# Designing a minibinder for a Microbulbifer outer membrane protein

The target is an outer membrane protein beta-barrel domain-containing protein from Microbulbifer.

Target sequence: MKLLRFAIPLLTAVISMPSFANQNGVGLGLAYDLGVGVTAQFRGTSIFVNSDAIAVDMRLQNFRNDRGTAYVYIDAGGFYEDGGRDSYNDKAGVRLPIGLSFGIAPSVQAYVQAVPNFAFSDNENQEGFGVDGALGLRLRF

Starting binder sequence: SDEEEREAALERLAELVDRFLDIFARARNGDEEAREEFFENGADILIEAVSILANLLGLKPDN

Computed backbone of the complex, before any changes:
Amino acid sequence: MKLLRFAIPLLTAVISMPSFANQNGVGLGLAYDLGVGVTAQFRGTSIFVNSDAIAVDMRLQNFRNDRGTAYVYIDAGGFYEDGGRDSYNDKAGVRLPIGLSFGIAPSVQAYVQAVPNFAFSDNENQEGFGVDGALGLRLRF
Amino acid sequence: SDEEEREAALERLAELVDRFLDIFARARNGDEEAREEFFENGADILIEAVSILANLLGLKPDN
């Protein structure tokens, strides 16, 4: 993939940006993931929840800069998404978030991730492999 | 040389990404062998790929 050669300098520039926050402690924030919702993170476990969905992810690998304020990571997790009026359209599955997080202010971290996933559903039209995106902001305490 | 090592890492990364995308696309299209390979090896392929990417970006394992 020749495009990776151009992407590396751009990603390096983003990783090299000054940042203030790290991933120690408890992180609480807002995200767009399985819709708009709340995210929490502690010791490599992250949770997303809103009125219709929940996801729980466990960090598999984590790579950081020297200051511990920018990270590239891969997680594995599961999710459940309420299909609305009846359980026929409910989805549950597994996911492999791959992401980048970095501090944008004192005690504030942003993140963006691509989320390969597999969904199970009684509705066969909603079952199968997909790729989603998520992004959010977390405050660290 | 540093440039040769970087070139080799980029080639390996591209290979892993191509493998993952091929397995994922075939699994999404219902290929039973691809589904098995994804659940058996998919995470390991991604972990190696992310490790190479992190090294190219100058990031270190967080232990």
């Amino acid at each position: 993939m020749k495009l990776l050669r151009f992407a590396i300098p751009l990603l390096t520039a983003v990783i090299s940006m000054p940042s203030f926050a790290n991933q120690n402690g408890v992180g609480l924030g807002l995200a767009y993931d399985l819709g708009v919702g709340v995210t929490a993170q502690f010791r490599g476990t992250s949770i997303f929840v809103n009125s219709d969905a929940i996801a729980v992810d466990m960090r598999l690998q984590n790579f950081r800069n020297d200051r511990g304020t920018a990270y590239v990571y891969i997680d594995a997790g599961g999710f459940y998404e309420d299909g609305g009026r009846d359980s026929y359209n409910d989805k549950a599955g597994v996911r492999l978030p791959i992401g980048l997080s970095f501090g944008i202010a004192p005690s504030v971290q942003a993140y963006v991730q691509a989320v390969p996933n597999f969904a199970f559903s009684d509705n066969e039209n909603q079952e199968g492999f997909g790729v989603d995106g998520a992004l959010g902001l977390r405050l660290r305490f | 040389s540093d440039e040769e090592e970087r070139e080799a890492a980029l080639e390996r990364l591209a290979e892993l990404v191509d493998r993952f995308l091929d397995i994922f696309a075939r699994a999404r299209n219902g290929d039973e062998e691809a589904r098995e390979e994804f659940f058996e090896n998919g995470a390991d392929i991604l972990i190696e790929a992310v490790s190479i990417l992190a090294n190219l970006l100058g990031l270190k394992p967080d232990n």

Every structure and outcome here comes from a model's prediction, and none has been measured in an experiment.

## 1. R28K

Q: How does R28K, in the binder's first helix, rate as a change to binding?

A: Neutral, by prediction. Lysine keeps arginine's positive charge, and neither version can be placed reliably on the target, so there are no contacts to compare. The starting design remains the current lead.

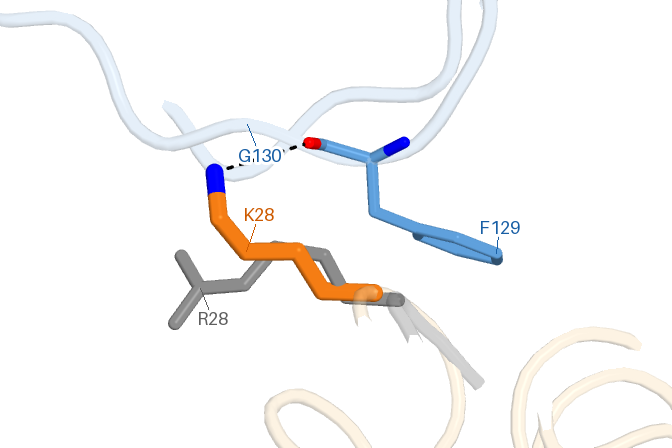
R28K is shown with target Phe129 and Gly130, with the old side chain gray, the new one orange and target residues blue. Here and below, any dashes link polar atoms that lie close in one sampled model; a bond that most other predictions lack is treated as absent in the text.

## 2. L57P

Q: What's the binding verdict on L57P, late in the binder's second helix?

A: Unfavorable: predicted binding is weaker, and the substitution is dropped. Neither design has a dependable pose, so contacts cannot explain this. Proline lacks a backbone amide hydrogen and may disturb the end of the helix.

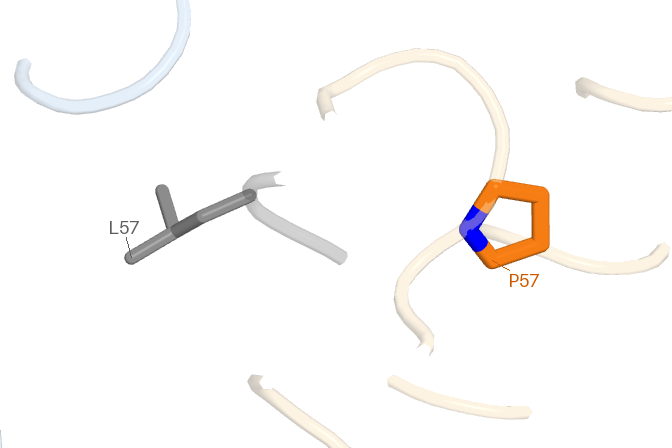
L57P is shown with the old binder laid onto the new pose and no target residue near enough to draw.

## 3. V50I

Q: Does V50I, in the second helix, weaken or strengthen the binder's association with the target?

A: It is predicted to do neither. Isoleucine adds one carbon to a branched hydrophobic side chain, and the binder's placement is uncertain before and after. The current lead keeps Val50.

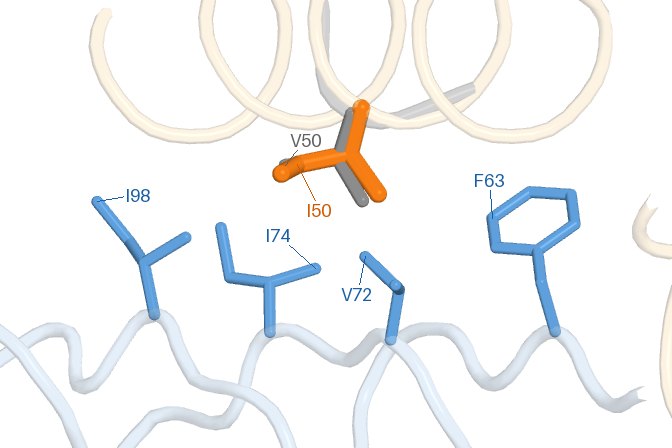
V50I is shown with target Phe63, Val72, Ile74 and Ile98.

## 4. F24H

Q: Does F24H, in the binder's first helix, weaken the interaction?

A: No, the modelled interaction is essentially unaffected, and Phe24 stays. Histidine offers a smaller, more polar ring, but with neither design docking convincingly, this says little about what a formed interface needs here.

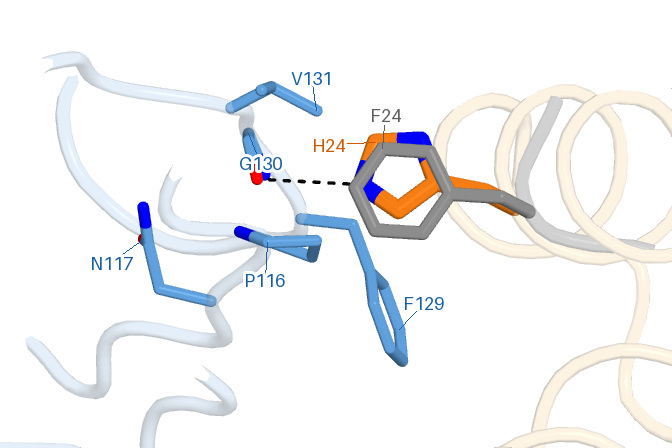
F24H is shown with target Pro116, Asn117, Phe129, Gly130 and Val131.

## 5. I47N

Q: With I47N in its second helix, is the binder worse than the current lead?

A: No, it is expected to bind about the same. A small polar amide replaces a hydrophobic side chain, and the binding mode remains unresolved. The current lead retains Ile47.

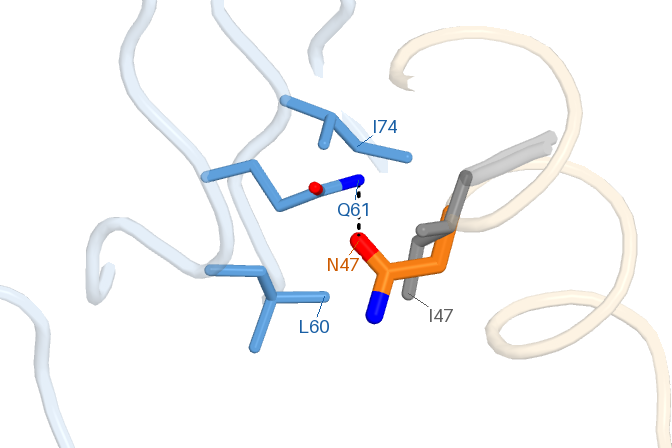
I47N is shown with target Leu60, Gln61 and Ile74.

## 6. A14L

Q: Verdict on A14L, in the binder's first helix?

A: Neutral in the prediction. Leucine brings more hydrophobic surface than alanine, yet the binder still finds no clear place on the target. The substitution is not kept.

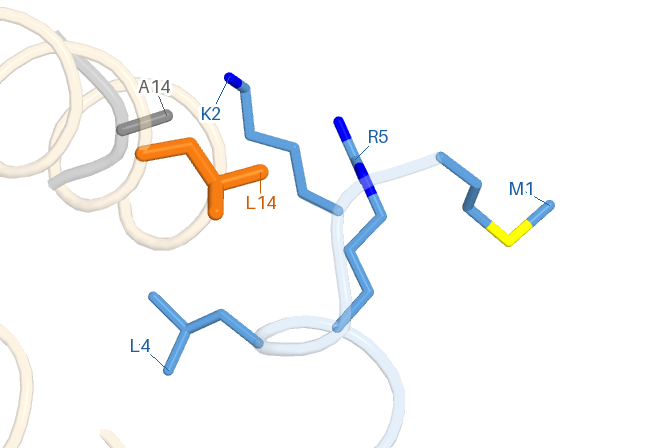
A14L is shown with target Met1, Lys2, Leu4 and Arg5.

## 7. L59M

Q: How does L59M, in the loop after the binder's second helix, rate for binding?

A: Beneficial, according to the model. With leucine the binder had no reliable pose. Now it has one, with Met59 resting against target Phe63, Arg64, Asn65, Ala70, Tyr71 and Val72, where two strands meet a loop. Methionine is longer and more flexible than leucine, which may let it follow this partly hydrophobic surface more closely. This variant becomes the current lead.

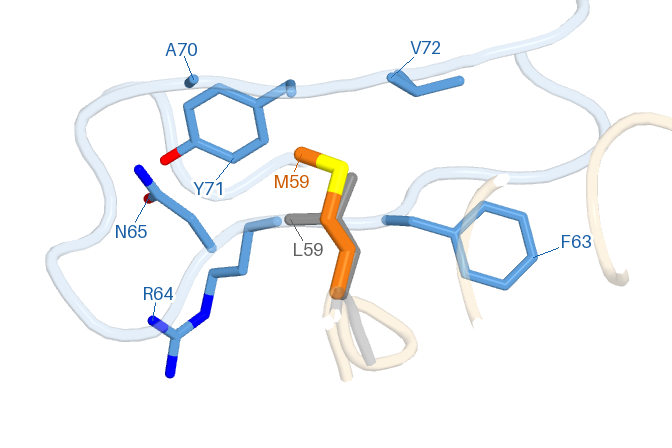
L59M is shown with target Phe63, Arg64, Asn65, Ala70, Tyr71 and Val72.

## 8. K60L

Q: What's the binding verdict on K60L, next along the same binder loop?

A: Unfavorable: computed binding is weaker. Both residues make a backbone-to-backbone hydrogen bond with target Arg64, but in the variant, binder Met59 loses touch with target Asn65. Trading a flexible, charged side chain for a branched hydrophobic one may shift the loop and loosen its neighbour's fit. The current lead keeps Lys60.

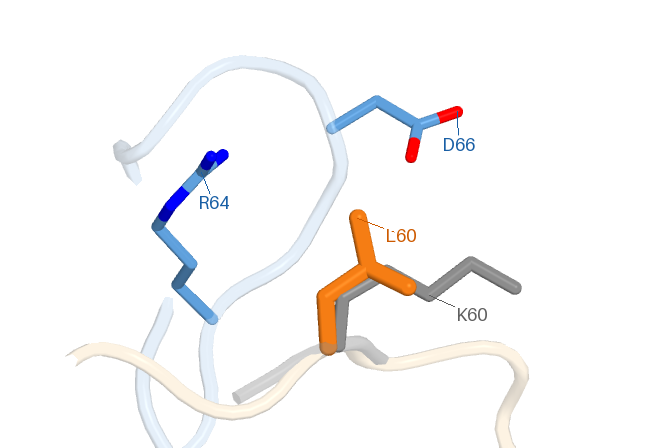
K60L is shown with target Arg64 and Asp66.

## 9. A43L

Q: Does A43L, in the binder's second helix, weaken or strengthen the association?

A: Neither, as modelled. Alanine touches target Leu96, and leucine reaches target Leu60 as well. Binder Val50 also gains contact with target Ile74. However, binder Phe20, Phe39 and Ile47 lose their contacts with target Pro116, Phe118 and Ile74, respectively. The added bulk seems to redistribute the packing without improving it, and Ala43 stays.

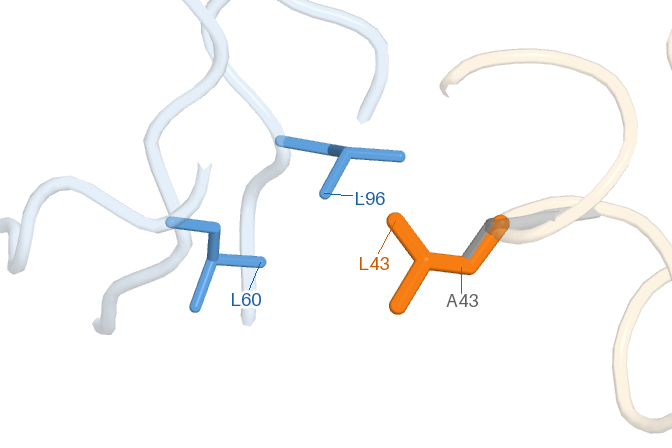
A43L is shown with target Leu60 and Leu96.

## 10. R28K

Q: Does R28K weaken the interaction now that the binder carries Met59?

A: No, predicted binding is essentially unchanged. From the first helix, either residue lies against target Phe129 and hydrogen-bonds to its backbone. Both have a long chain ending in a hydrogen-bond donor, which appears sufficient. The current lead retains Arg28.

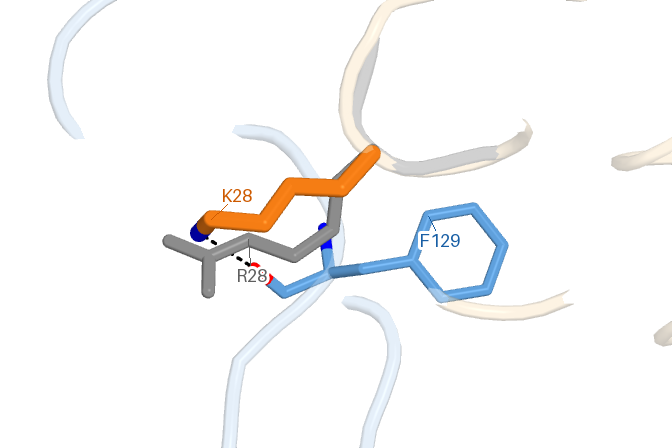
R28K is shown with target Phe129.

## 11. M59D

Q: With M59D in its terminal loop, is the binder worse than the current lead?

A: Yes, it is predicted to bind far worse. Methionine covered target Phe63 to Asn65 and Ala70 to Val72, whereas with aspartate the whole pose becomes uncertain. A short, charged side chain probably cannot replace that packing and is costly to pull out of water. Met59 stays.

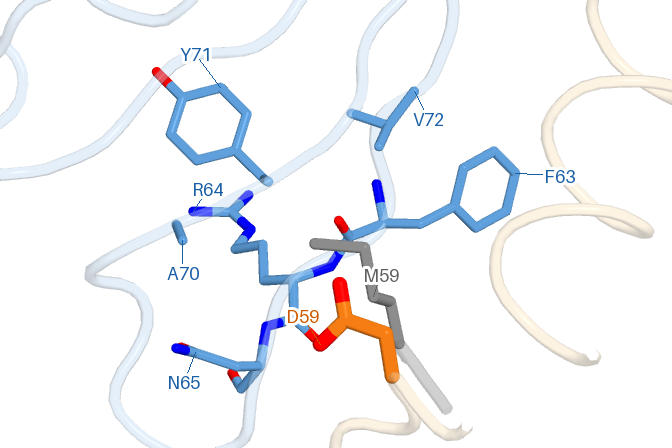
M59D is shown with target Phe63, Arg64, Asn65, Ala70, Tyr71 and Val72.

## 12. F39R

Q: Verdict on F39R, in the binder's second helix?

A: Detrimental to predicted binding. Binder Phe39 sits against target Phe118 and Phe129, and with arginine the binder can no longer be placed with confidence. Removing a ring from this aromatic cluster and adding a charge likely disrupts it. The current lead keeps Phe39.

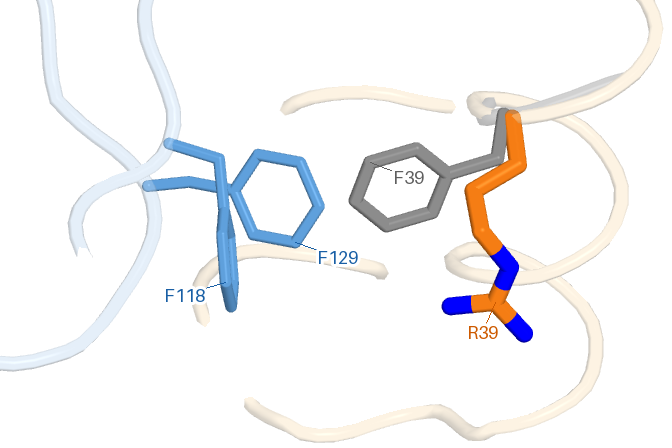
F39R is shown with target Phe118 and Phe129, with the variant laid onto the earlier design's pose.

## 13. I47Q

Q: How does I47Q, in the binder's second helix, rate as a change to binding?

A: Beneficial, by prediction. Glutamine meets the same target residues as isoleucine, Leu60, Gln61 and Ile74, while binder Val50 gains contact with target Ile74. A side chain that does not branch near the backbone may let the helix settle more closely. A43L brought the same Val50 contact, but here nothing is lost in exchange. This variant, carrying L59M and I47Q, becomes the current lead.

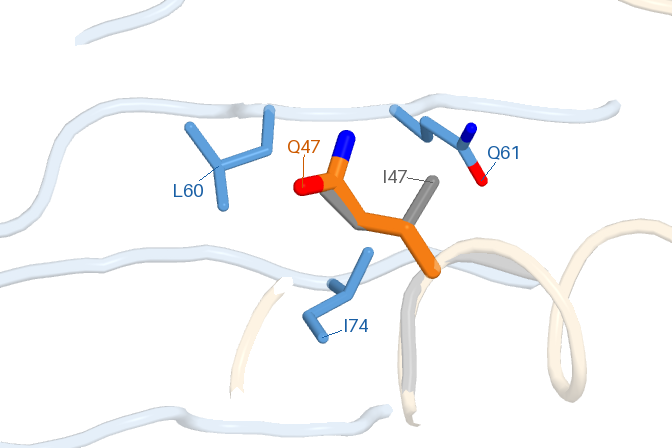
I47Q is shown with target Leu60, Gln61 and Ile74.

## 14. R35T

Q: What's the binding verdict on R35T, early in the binder's second helix?

A: Indifferent: no real change is predicted. Threonine touches target Phe129 just as arginine does, suggesting that this contact needs neither length nor positive charge. The current lead keeps Arg35.

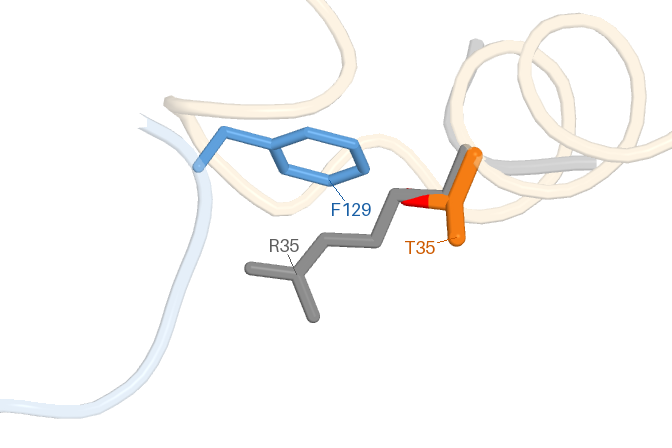
R35T is shown with target Phe129.

## 15. A14L

Q: Does A14L weaken or strengthen the association of a binder carrying Met59 and Gln47?

A: It is expected to do neither. Alanine in the first helix only grazes target Met1 and Leu4, and leucine makes no consistent contact. The position appears peripheral to the interface, and Ala14 stays.

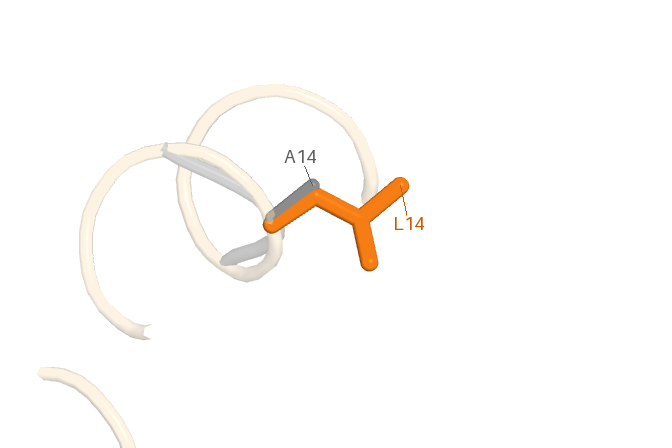
A14L is shown with the old binder laid onto the new pose and no target residue close enough to draw.

## 16. V50S

Q: Does V50S, in the binder's second helix, weaken the interaction?

A: Yes, the predicted interaction is much weaker. Valine nestles against target Phe63 and Ile74, while the serine variant has no trustworthy pose. Serine probably leaves a gap and puts a hydroxyl against a hydrophobic surface. The current lead retains Val50.

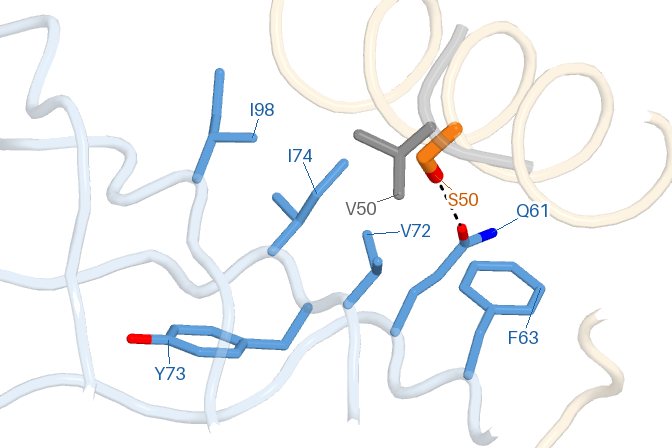
V50S is shown with target Gln61, Phe63, Val72, Tyr73, Ile74 and Ile98.

## 17. F38Y

Q: With F38Y in its second helix, is the binder worse than the current lead?

A: No, it is predicted to bind far better. Both rings lie against target Phe129, and binder Arg35 now also reaches target Phe118. Tyrosine preserves the aromatic packing, and its hydroxyl may favor a slightly different arrangement of nearby side chains. No hydrogen bond from that hydroxyl to the target appears, so the contacts do not fully explain the size of the gain. This variant becomes the current lead.

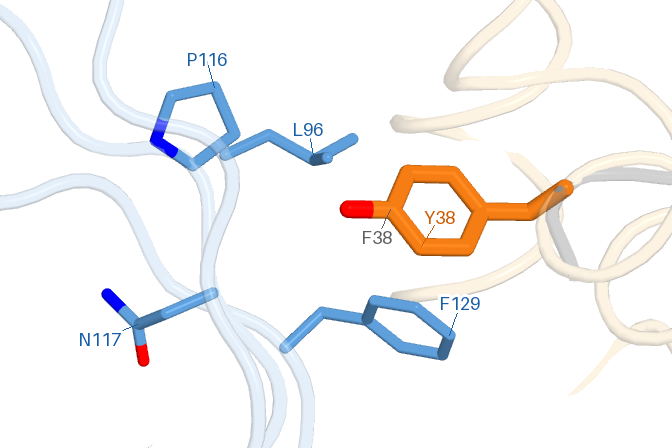
F38Y is shown with target Leu96, Pro116, Asn117 and Phe129.

## The final design and what the target wants

The best design overall carries F38Y, I47Q and L59M. It is predicted to bind far better than the start, with a confidently modelled interface.

Final sequence: SDEEEREAALERLAELVDRFLDIFARARNGDEEAREEYFENGADILQEAVSILANLLGMKPDN

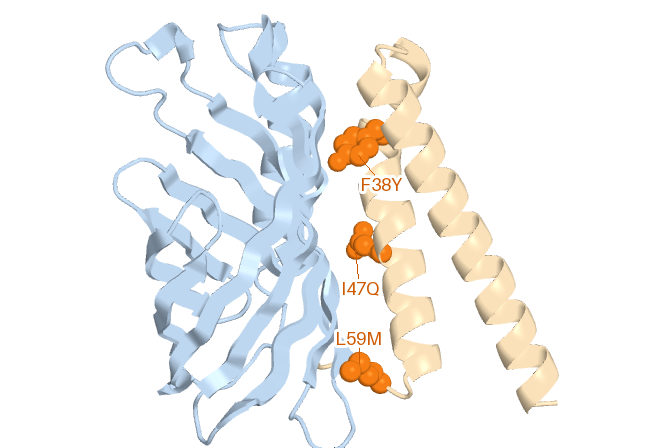
The whole final complex is shown with the target pale blue, the binder pale orange and the side chains that differ from the start as orange spheres.

The predictions favor a binder that covers the target's strands with mostly hydrophobic packing in three areas. Around target Phe118 and Phe129, they favor aromatic rings: tyrosine at binder position 38 and phenylalanine at 39. Binder Phe24 and Ala27 add to the packing around target Phe129, and binder Phe20 meets target Pro116. Either arginine or lysine at binder position 28 supplies a hydrogen bond to the target backbone.

Along the middle of the binder's second helix, the predictions favor hydrophobic Val50 against target Phe63 and Ile74, and glutamine over isoleucine at position 47. Binder Leu46 covers target Ile74, Leu96 and Ile98, and alanine is enough at binder position 43.

In the binder's terminal loop, they favor a flexible, hydrophobic methionine at 59 with lysine at 60. Binder Lys60 and Asp62 pair their backbones with target Arg64 and Asn62, respectively. Asp62 also forms a salt bridge with target Arg64, though no variant tests its contribution.

The binder changes that the predictions disfavor are aspartate at 59 and serine at 50 above all, followed by arginine at 39, leucine at 60 and, judging from the starting design, proline at 57. Extra hydrophobic bulk at 14 or 43 brings no predicted gain.